Biochemist: The target is a TerD family protein from Gordonia.

Target sequence: MAIDMTRDRRRKPGAGRDRVTVTVGVDADASLGYDADMSGYALDRDGKVISNQHFVYFNNAVTPDGTVGFSKQDSEQTLTIDLAGMDPQVAQVAVAVTVYDAAVGFGRVPGARITVRRGGEVLADYNLNSGMPNARSVVYGRLARESDTWKFWAEGTEYPDLVATVASFGVTTS

Starting binder: NEEIEIIDRKIVETARKIVAQIVNANISEERRKTEIFLIVAVFLSEAEDPKVPKYKAQLKKIIKEAKKH

The predicted pose of the binder on its target:
């Protein structure tokens, strides 16, 4: 079977609608502010990580196939998702935000905000600080494959902490 | 086999630095326990991979020592 390379060359893989970014920002003036930390999860059809290495956060910044990456610059965290290069086993990519410290909610994180973009288009934009002031750890939403396309689904499922959050996706120590 | 041992050593050295940072950080005990749990999950999740047995024993030792703090 021959692949039509001429048609493929006119599309910029990973640059337009094949790239999703999720950004979490906080106010930079927070000298005593609590942090909100983002995490990403590359999941199978059952909503479980392909492996524990498909749980992405600041100490594990990229999935094994390189398609989901985490970075942080100043007060902004970015999860970059390459839909075109995604391992076919990955059926969903979830994103969560957690306040680790002192059992406080997003109301104690000044300016906490999450934005989901695909290509230049904003798919979702949410003020965690005002919208979920008492939530400590939340699965904001996920991208899911649907008939050869990807769709974003907002959720807002709360967990008591990050350990419970990662466990919901099958990340365990055993 | 020398390349595998070099890779194992680098992984253990990286994990040791991360664990030392967690142990010495000015953070709550709840956060410290969570951070240790995540390091264990990420670095020790390959329990069924027979090609990487060496670094797991060393990581468990480092993590066990860290939990005593």
């Amino acid at each position: 079977m021959a692949i039509d390379m001429t048609r493929d060359r006119r599309r910029k893989p990973g640059a337009g609608r094949d790239r999703v970014t999720v950004t979490v920002g906080v106010d930079a003036d927070a000298s005593l502010g609590y942090d909100a930390d983002m995490s990403g999860y590359a999941l199978d059809r059952d909503g479980k990580v392909i492996s524990n290495q498909h749980f992405v956060y600041f100490n594990n910044a990229v999935t094994p196939d390189g398609t989901v990456g985490f970075s942080k610059q100043d007060s902004e965290q970015t999860l970059t998702i390459d839909l075109a290069g995604m391992d076919p086993q990955v059926a969903q990519v979830a994103v969560a935000v957690t306040v680790y410290d002192a059992a406080v909610g997003f109301g104690r994180v000044p300016g906490a905000r999450i934005t989901v973009r695909r290509g230049g288009e904003v798919l979702a934009d949410y003020n965690l600080n005002s919208g979920m002031p008492n939530a400590r750890s939340v699965v904001y939403g996920r991208l899911a494959r649907e008939s050869d396309t990807w769709k974003f689904w907002a959720e807002g499922t709360e967990y008591p902490d990050l350990v419970a959050t990662v466990a919901s996706f099958g990340v365990t120590t055993s | 086999n020398e390349e595998i041992e070099i890779i194992d050593r680098k992984i253990v050295e990286t994990a040791r630095k991360i664990v030392a940072q967690i142990v010495n950080a000015n953070i709550s005990e709840e956060r410290r326990k969570t951070e240790i749990f995540l390091i264990v999950a990420v670095f020790l999740s390959e329990a069924e991979d027979p090609k990487v047995p060496k670094y797991k024993a060393q990581l468990k030792k480092i993590i066990k020592e860290a939990k005593k703090h």

Structural biologist: All structures and outcomes here are computed predictions, plausible but not confirmed by measurement.

Biochemist: What does F37Q do in the binder's second helix?

Structural biologist: It is predicted to impair binding. F37 rests against the target's V163 and T173, whereas the glutamine candidate has no reliably modelled binding position. A flexible, polar amide probably covers this largely nonpolar patch less well than an aromatic ring.

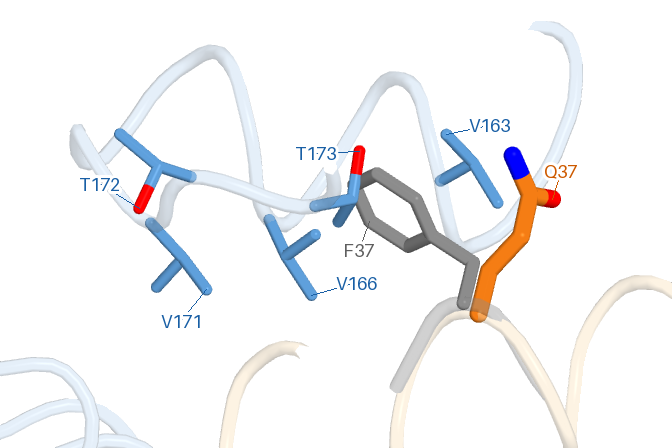
F37Q beside target V163, V166 and V171 to T173, with the old side chain gray, the new one orange and target residues blue. Only one of the repeated predictions is pictured each time, with dashes for its possible hydrogen bonds; the discussion ignores those that don't recur across predictions.

Biochemist: And E35K, in the same helix?

Structural biologist: That brings a large predicted loss. E35 lies against the target's Y100, and with lysine the complex becomes uncertain. Reversing the charge may upset the local electrostatics, but that contact alone doesn't explain so large an effect.

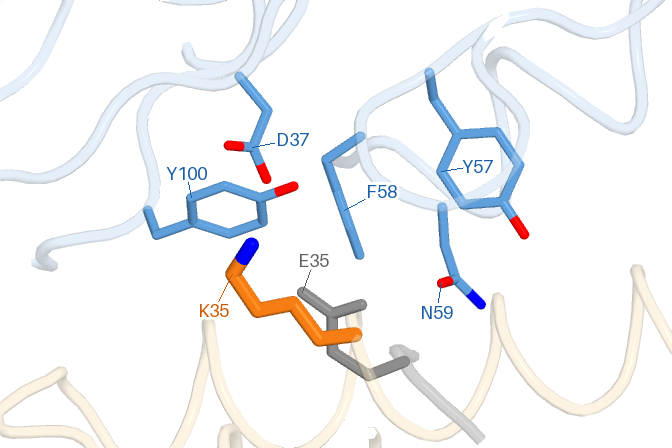
E35K with target D37, Y57, F58, N59 and Y100.

Biochemist: How does A41T fare, further along that helix?

Structural biologist: It underperforms badly in silico. A41 is linked to the target's N52 by a backbone hydrogen bond, and the threonine candidate cannot be placed with confidence. The helix may approach too closely here to fit a larger, branched side chain.

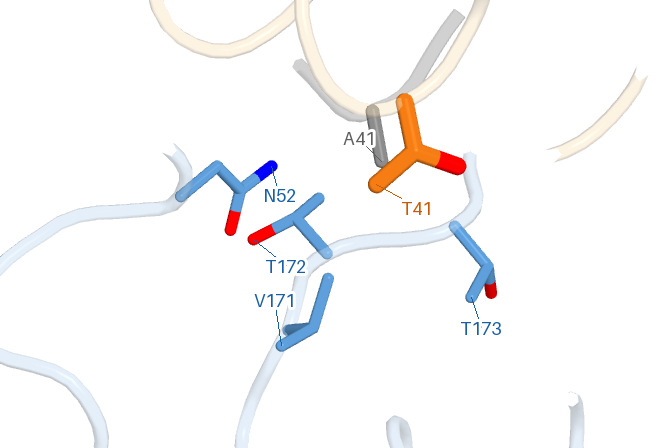
A41T near target N52 and V171 to T173.

Biochemist: What about its neighbour, with V42H?

Structural biologist: This is predicted to diminish binding sharply. V42 nestles against the target's F55 and N60 and has a backbone hydrogen bond to Q53. No dependable arrangement emerges with histidine, whose ring is probably too bulky or too polar for this spot.

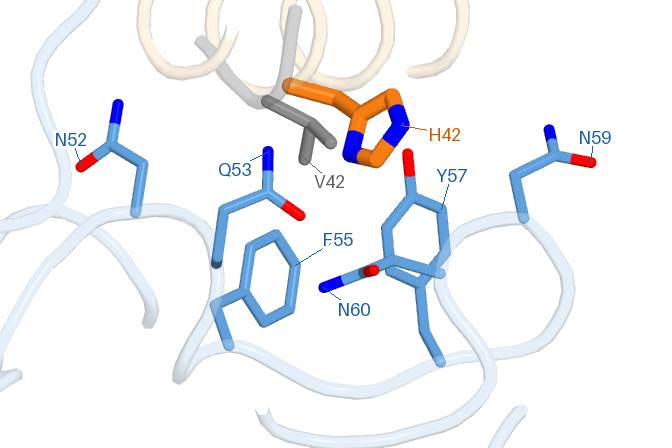
V42H among target N52, Q53, F55, Y57, N59 and N60.

Biochemist: What happens with E46I, late in the second helix?

Structural biologist: It is predicted to improve binding and becomes the running best. E46 only grazes the target's Q53, while isoleucine sits against both Q53 and M5. A hydrophobic side chain plausibly suits that methionine better than a carboxylate does.

The binder also shifts, bringing its T14, Q21 and L44 against target M5, M1 and T173, respectively. Binder E30 moves away from the like-charged target D161, which may relieve repulsion. In exchange, I39 loses its contact with target N59, and V42 its backbone bond to target Q53.

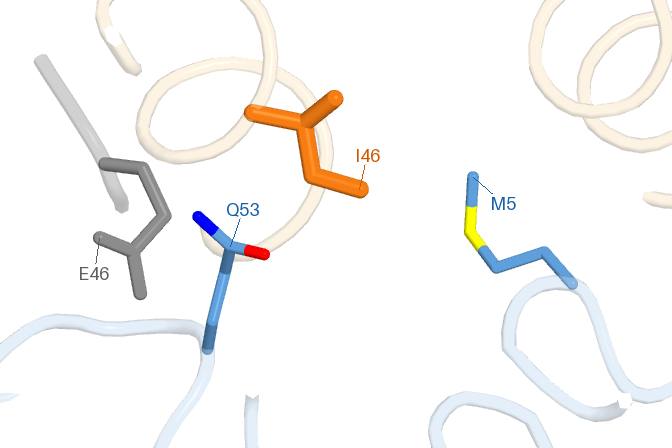
E46I with target M5 and Q53, the old binder overlaid on the new pose.

Biochemist: With I46 in place, what does E35F do?

Structural biologist: It is predicted to impair binding severely. In the running best, E35 only brushes the target's M1 and F58, yet phenylalanine leaves no trustworthy complex. Since lysine also fares poorly, the negative charge may matter, though the contacts don't show why.

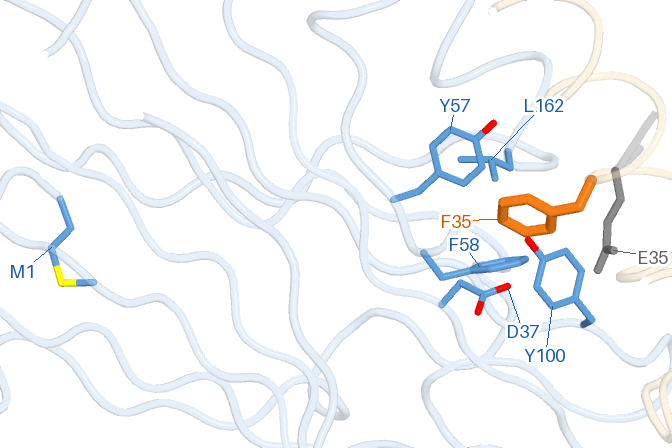
E35F amid target M1, D37, Y57, F58, Y100 and L162.

Biochemist: And A25L, in the loop between the binder's first two helices?

Structural biologist: That candidate underperforms in silico. A25 scarcely reaches the target's M1, and leucine finds no stable partner, so its extra hydrophobic surface may simply stay exposed. Binder T34 gains contact with target Y100, and S45 with target Q53, but the running best keeps alanine.

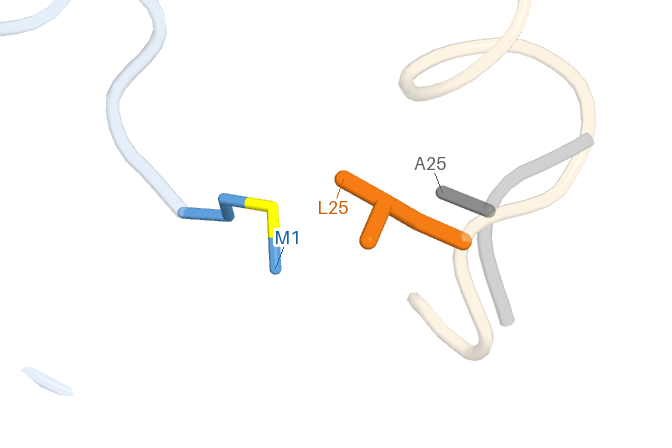
A25L shown with target M1.

Biochemist: How about L44E, in the second helix?

Structural biologist: It gives a large predicted gain and is carried forward. L44 leans on the target's T173. Glutamate preserves that contact and adds hydrogen bonds to the backbone and side chain of S174, at the end of the target chain. Its carbon stem apparently does leucine's job while its carboxylate satisfies polar groups that leucine cannot.

The binder shifts again: K17 meets target M1, S28 hydrogen bonds to target D101, R31 also touches D101, and T14 leaves target M5.

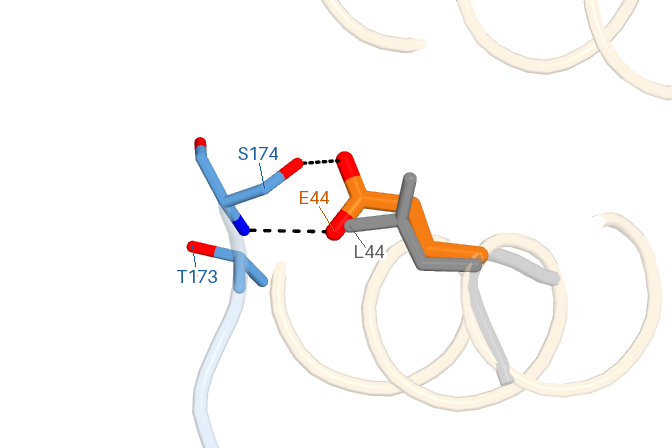
L44E beside target T173 and S174.

Biochemist: What does the adjacent change F43L do?

Structural biologist: It is predicted to boost binding, and joins I46 and E44 in the running best. F43 presses on the target's I3, which leucine hardly reaches. Elsewhere, I39 gains a backbone hydrogen bond to target Y57, and K67, in the binder's third helix, bonds to the backbone of target S174.

The contacts with target D101 disappear, as does the salt bridge from binder R31 to target D37. Removing the ring may let the rest of the binder settle more favorably.

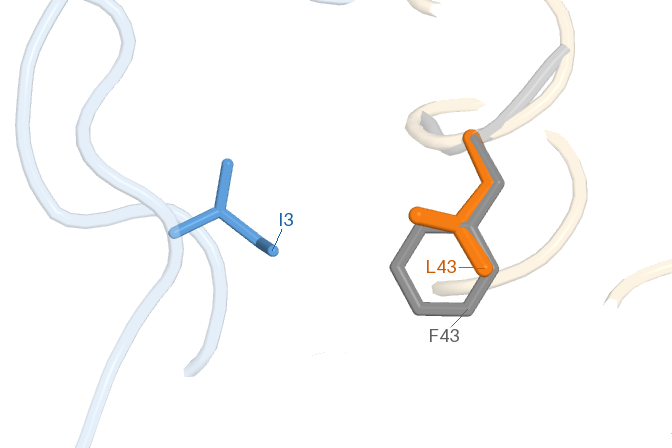
F43L shown with target I3.

Biochemist: What about I18V, in the binder's first helix?

Structural biologist: Predicted binding is about the same, so I18 stays. Isoleucine touches the target's I3 and N59, while the shorter valine keeps only N59. Binder R31 regains its salt bridge to target D37, so these differences may be minor or may cancel.

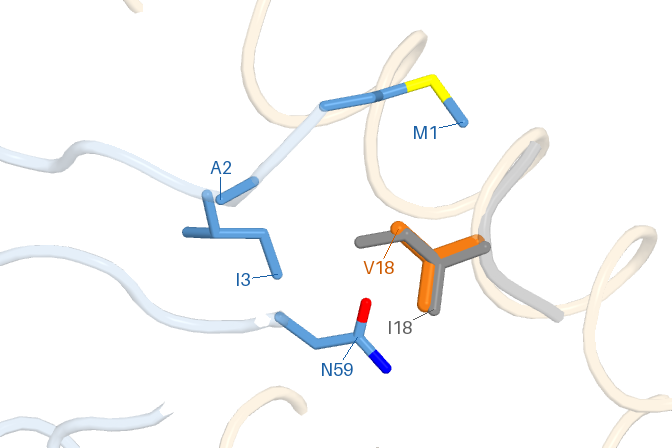
I18V near target M1, A2, I3 and N59.

Biochemist: And Q21M, a turn further on?

Structural biologist: It comes out level in silico and isn't kept. Glutamine and methionine both lie against the target's M1, which suggests that this contact depends more on reach than on polarity.

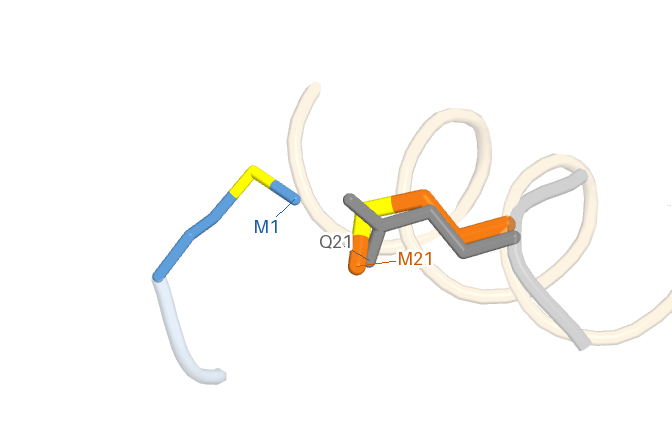
Q21M beside target M1.

Biochemist: How does I39M compare, in the second helix?

Structural biologist: There is no real predicted difference, and I39 remains. Both residues make the backbone hydrogen bond to the target's Y57, which presumably depends little on which of these side chains is attached.

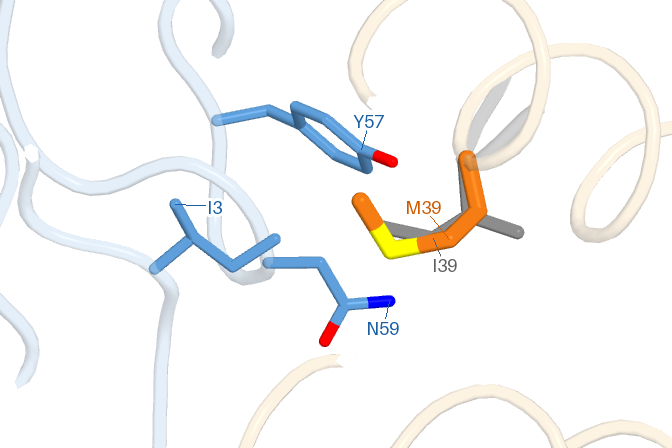
I39M with target I3, Y57 and N59.

Biochemist: What does I7E do, early in the first helix?

Structural biologist: Modelled binding is essentially unchanged, so I7 is retained. Isoleucine rests against the target's R7 and R9. Glutamate might seem a natural partner for those arginines, but it forms no lasting target contact. Nearby opposite charges don't guarantee a salt bridge, and the lost packing seems to matter little.

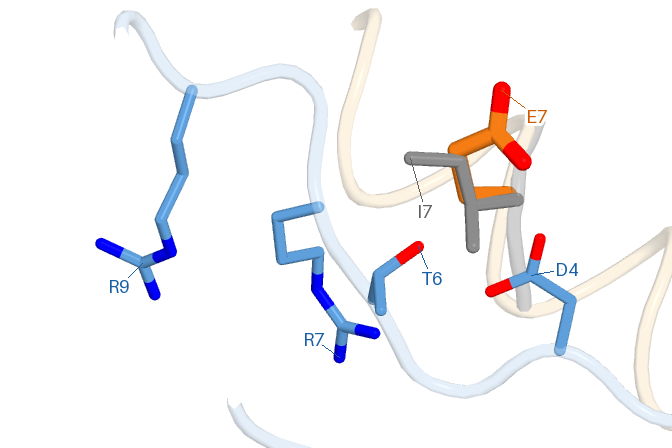
I7E near target D4, T6, R7 and R9.

Biochemist: What happens with L43Y, back in the second helix?

Structural biologist: That is a predicted loss, and leucine stays. L43 just skims the target's I3, and tyrosine has no consistent target contact. Binder R31 recovers its salt bridge to target D37, but the first helix loosens: D8 loses its salt bridge to target R7, and I11 and T14 part from target M5 and M1, respectively. With both phenylalanine and tyrosine trailing leucine, an aromatic ring here may hinder how the binder seats itself.

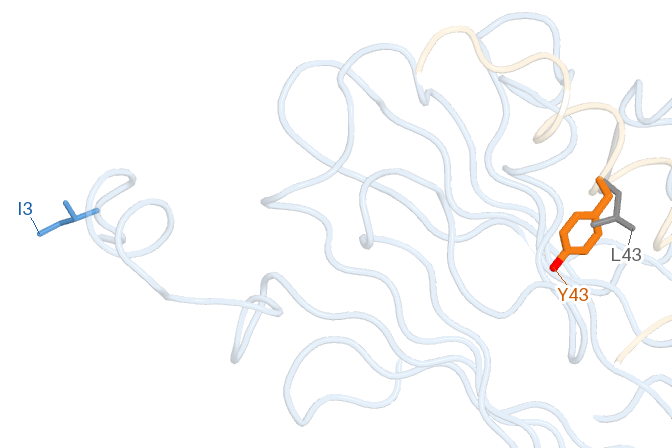
L43Y shown with target I3.

Biochemist: And I11L, in the first helix?

Structural biologist: It roughly ties with the running best in silico and isn't adopted. I11 contacts the target's M5, while leucine reaches both M5 and I3, and binder I18 picks up target A2. The added contacts bring no evident benefit.

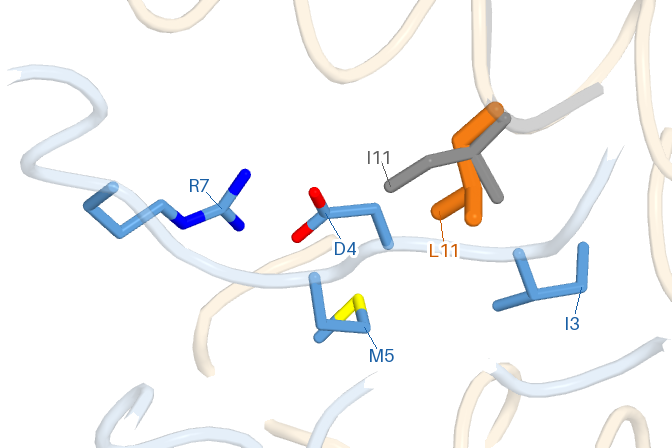
I11L among target I3, D4, M5 and R7.

Biochemist: What about the smaller side chain of I11V?

Structural biologist: Predicted binding again holds steady, and I11 stays. Valine also keeps the contact with target M5 and adds I3. The position seems to accept branched hydrophobic residues of somewhat different sizes and shapes.

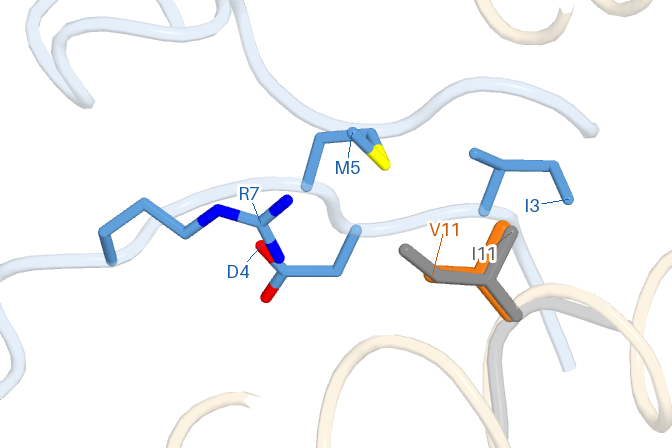
I11V among target I3, D4, M5 and R7.

Biochemist: Which candidate ranks highest overall?

Structural biologist: The one combining F43L, L44E and E46I. It far outperforms the starting binder in silico, and its interface is modelled with confidence.

Its sequence: NEEIEIIDRKIVETARKIVAQIVNANISEERRKTEIFLIVAVLESIAEDPKVPKYKAQLKKIIKEAKKH

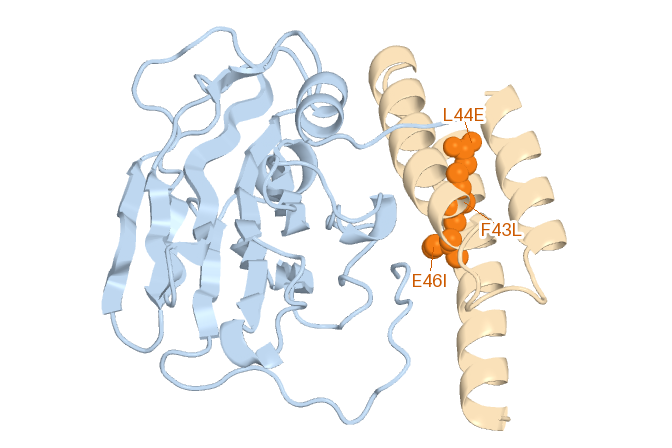
The whole final complex, with the target pale blue, the binder pale orange and the side chains that differ from the start as orange spheres.

Biochemist: So what does this target want from a binder?

Structural biologist: The predictions favor an interface built on the binder's second helix, with a hydrophobic centre. Aromatic F37 covers target V163 and T173, while small A41 and compact V42 fit close to target N52 and N60. L38 lies against target F55, Y57, L162 and V166, although no candidate tests it.

Around that centre, they favor glutamate at binder position 44 to hydrogen bond with target S174, a hydrophobic isoleucine at 46 against target M5 and Q53, and leucine at 43. The first helix meets the target's N-terminal stretch and is more forgiving, tolerating the changes tried at 7, 11, 18 and 21.

The predictions argue against glutamine at binder position 37, bulkier polar residues at 41 and 42, aromatic rings at 43 and leucine at loop position 25. They also favor keeping glutamate at 35 over lysine or phenylalanine, however slight its direct contact with the target.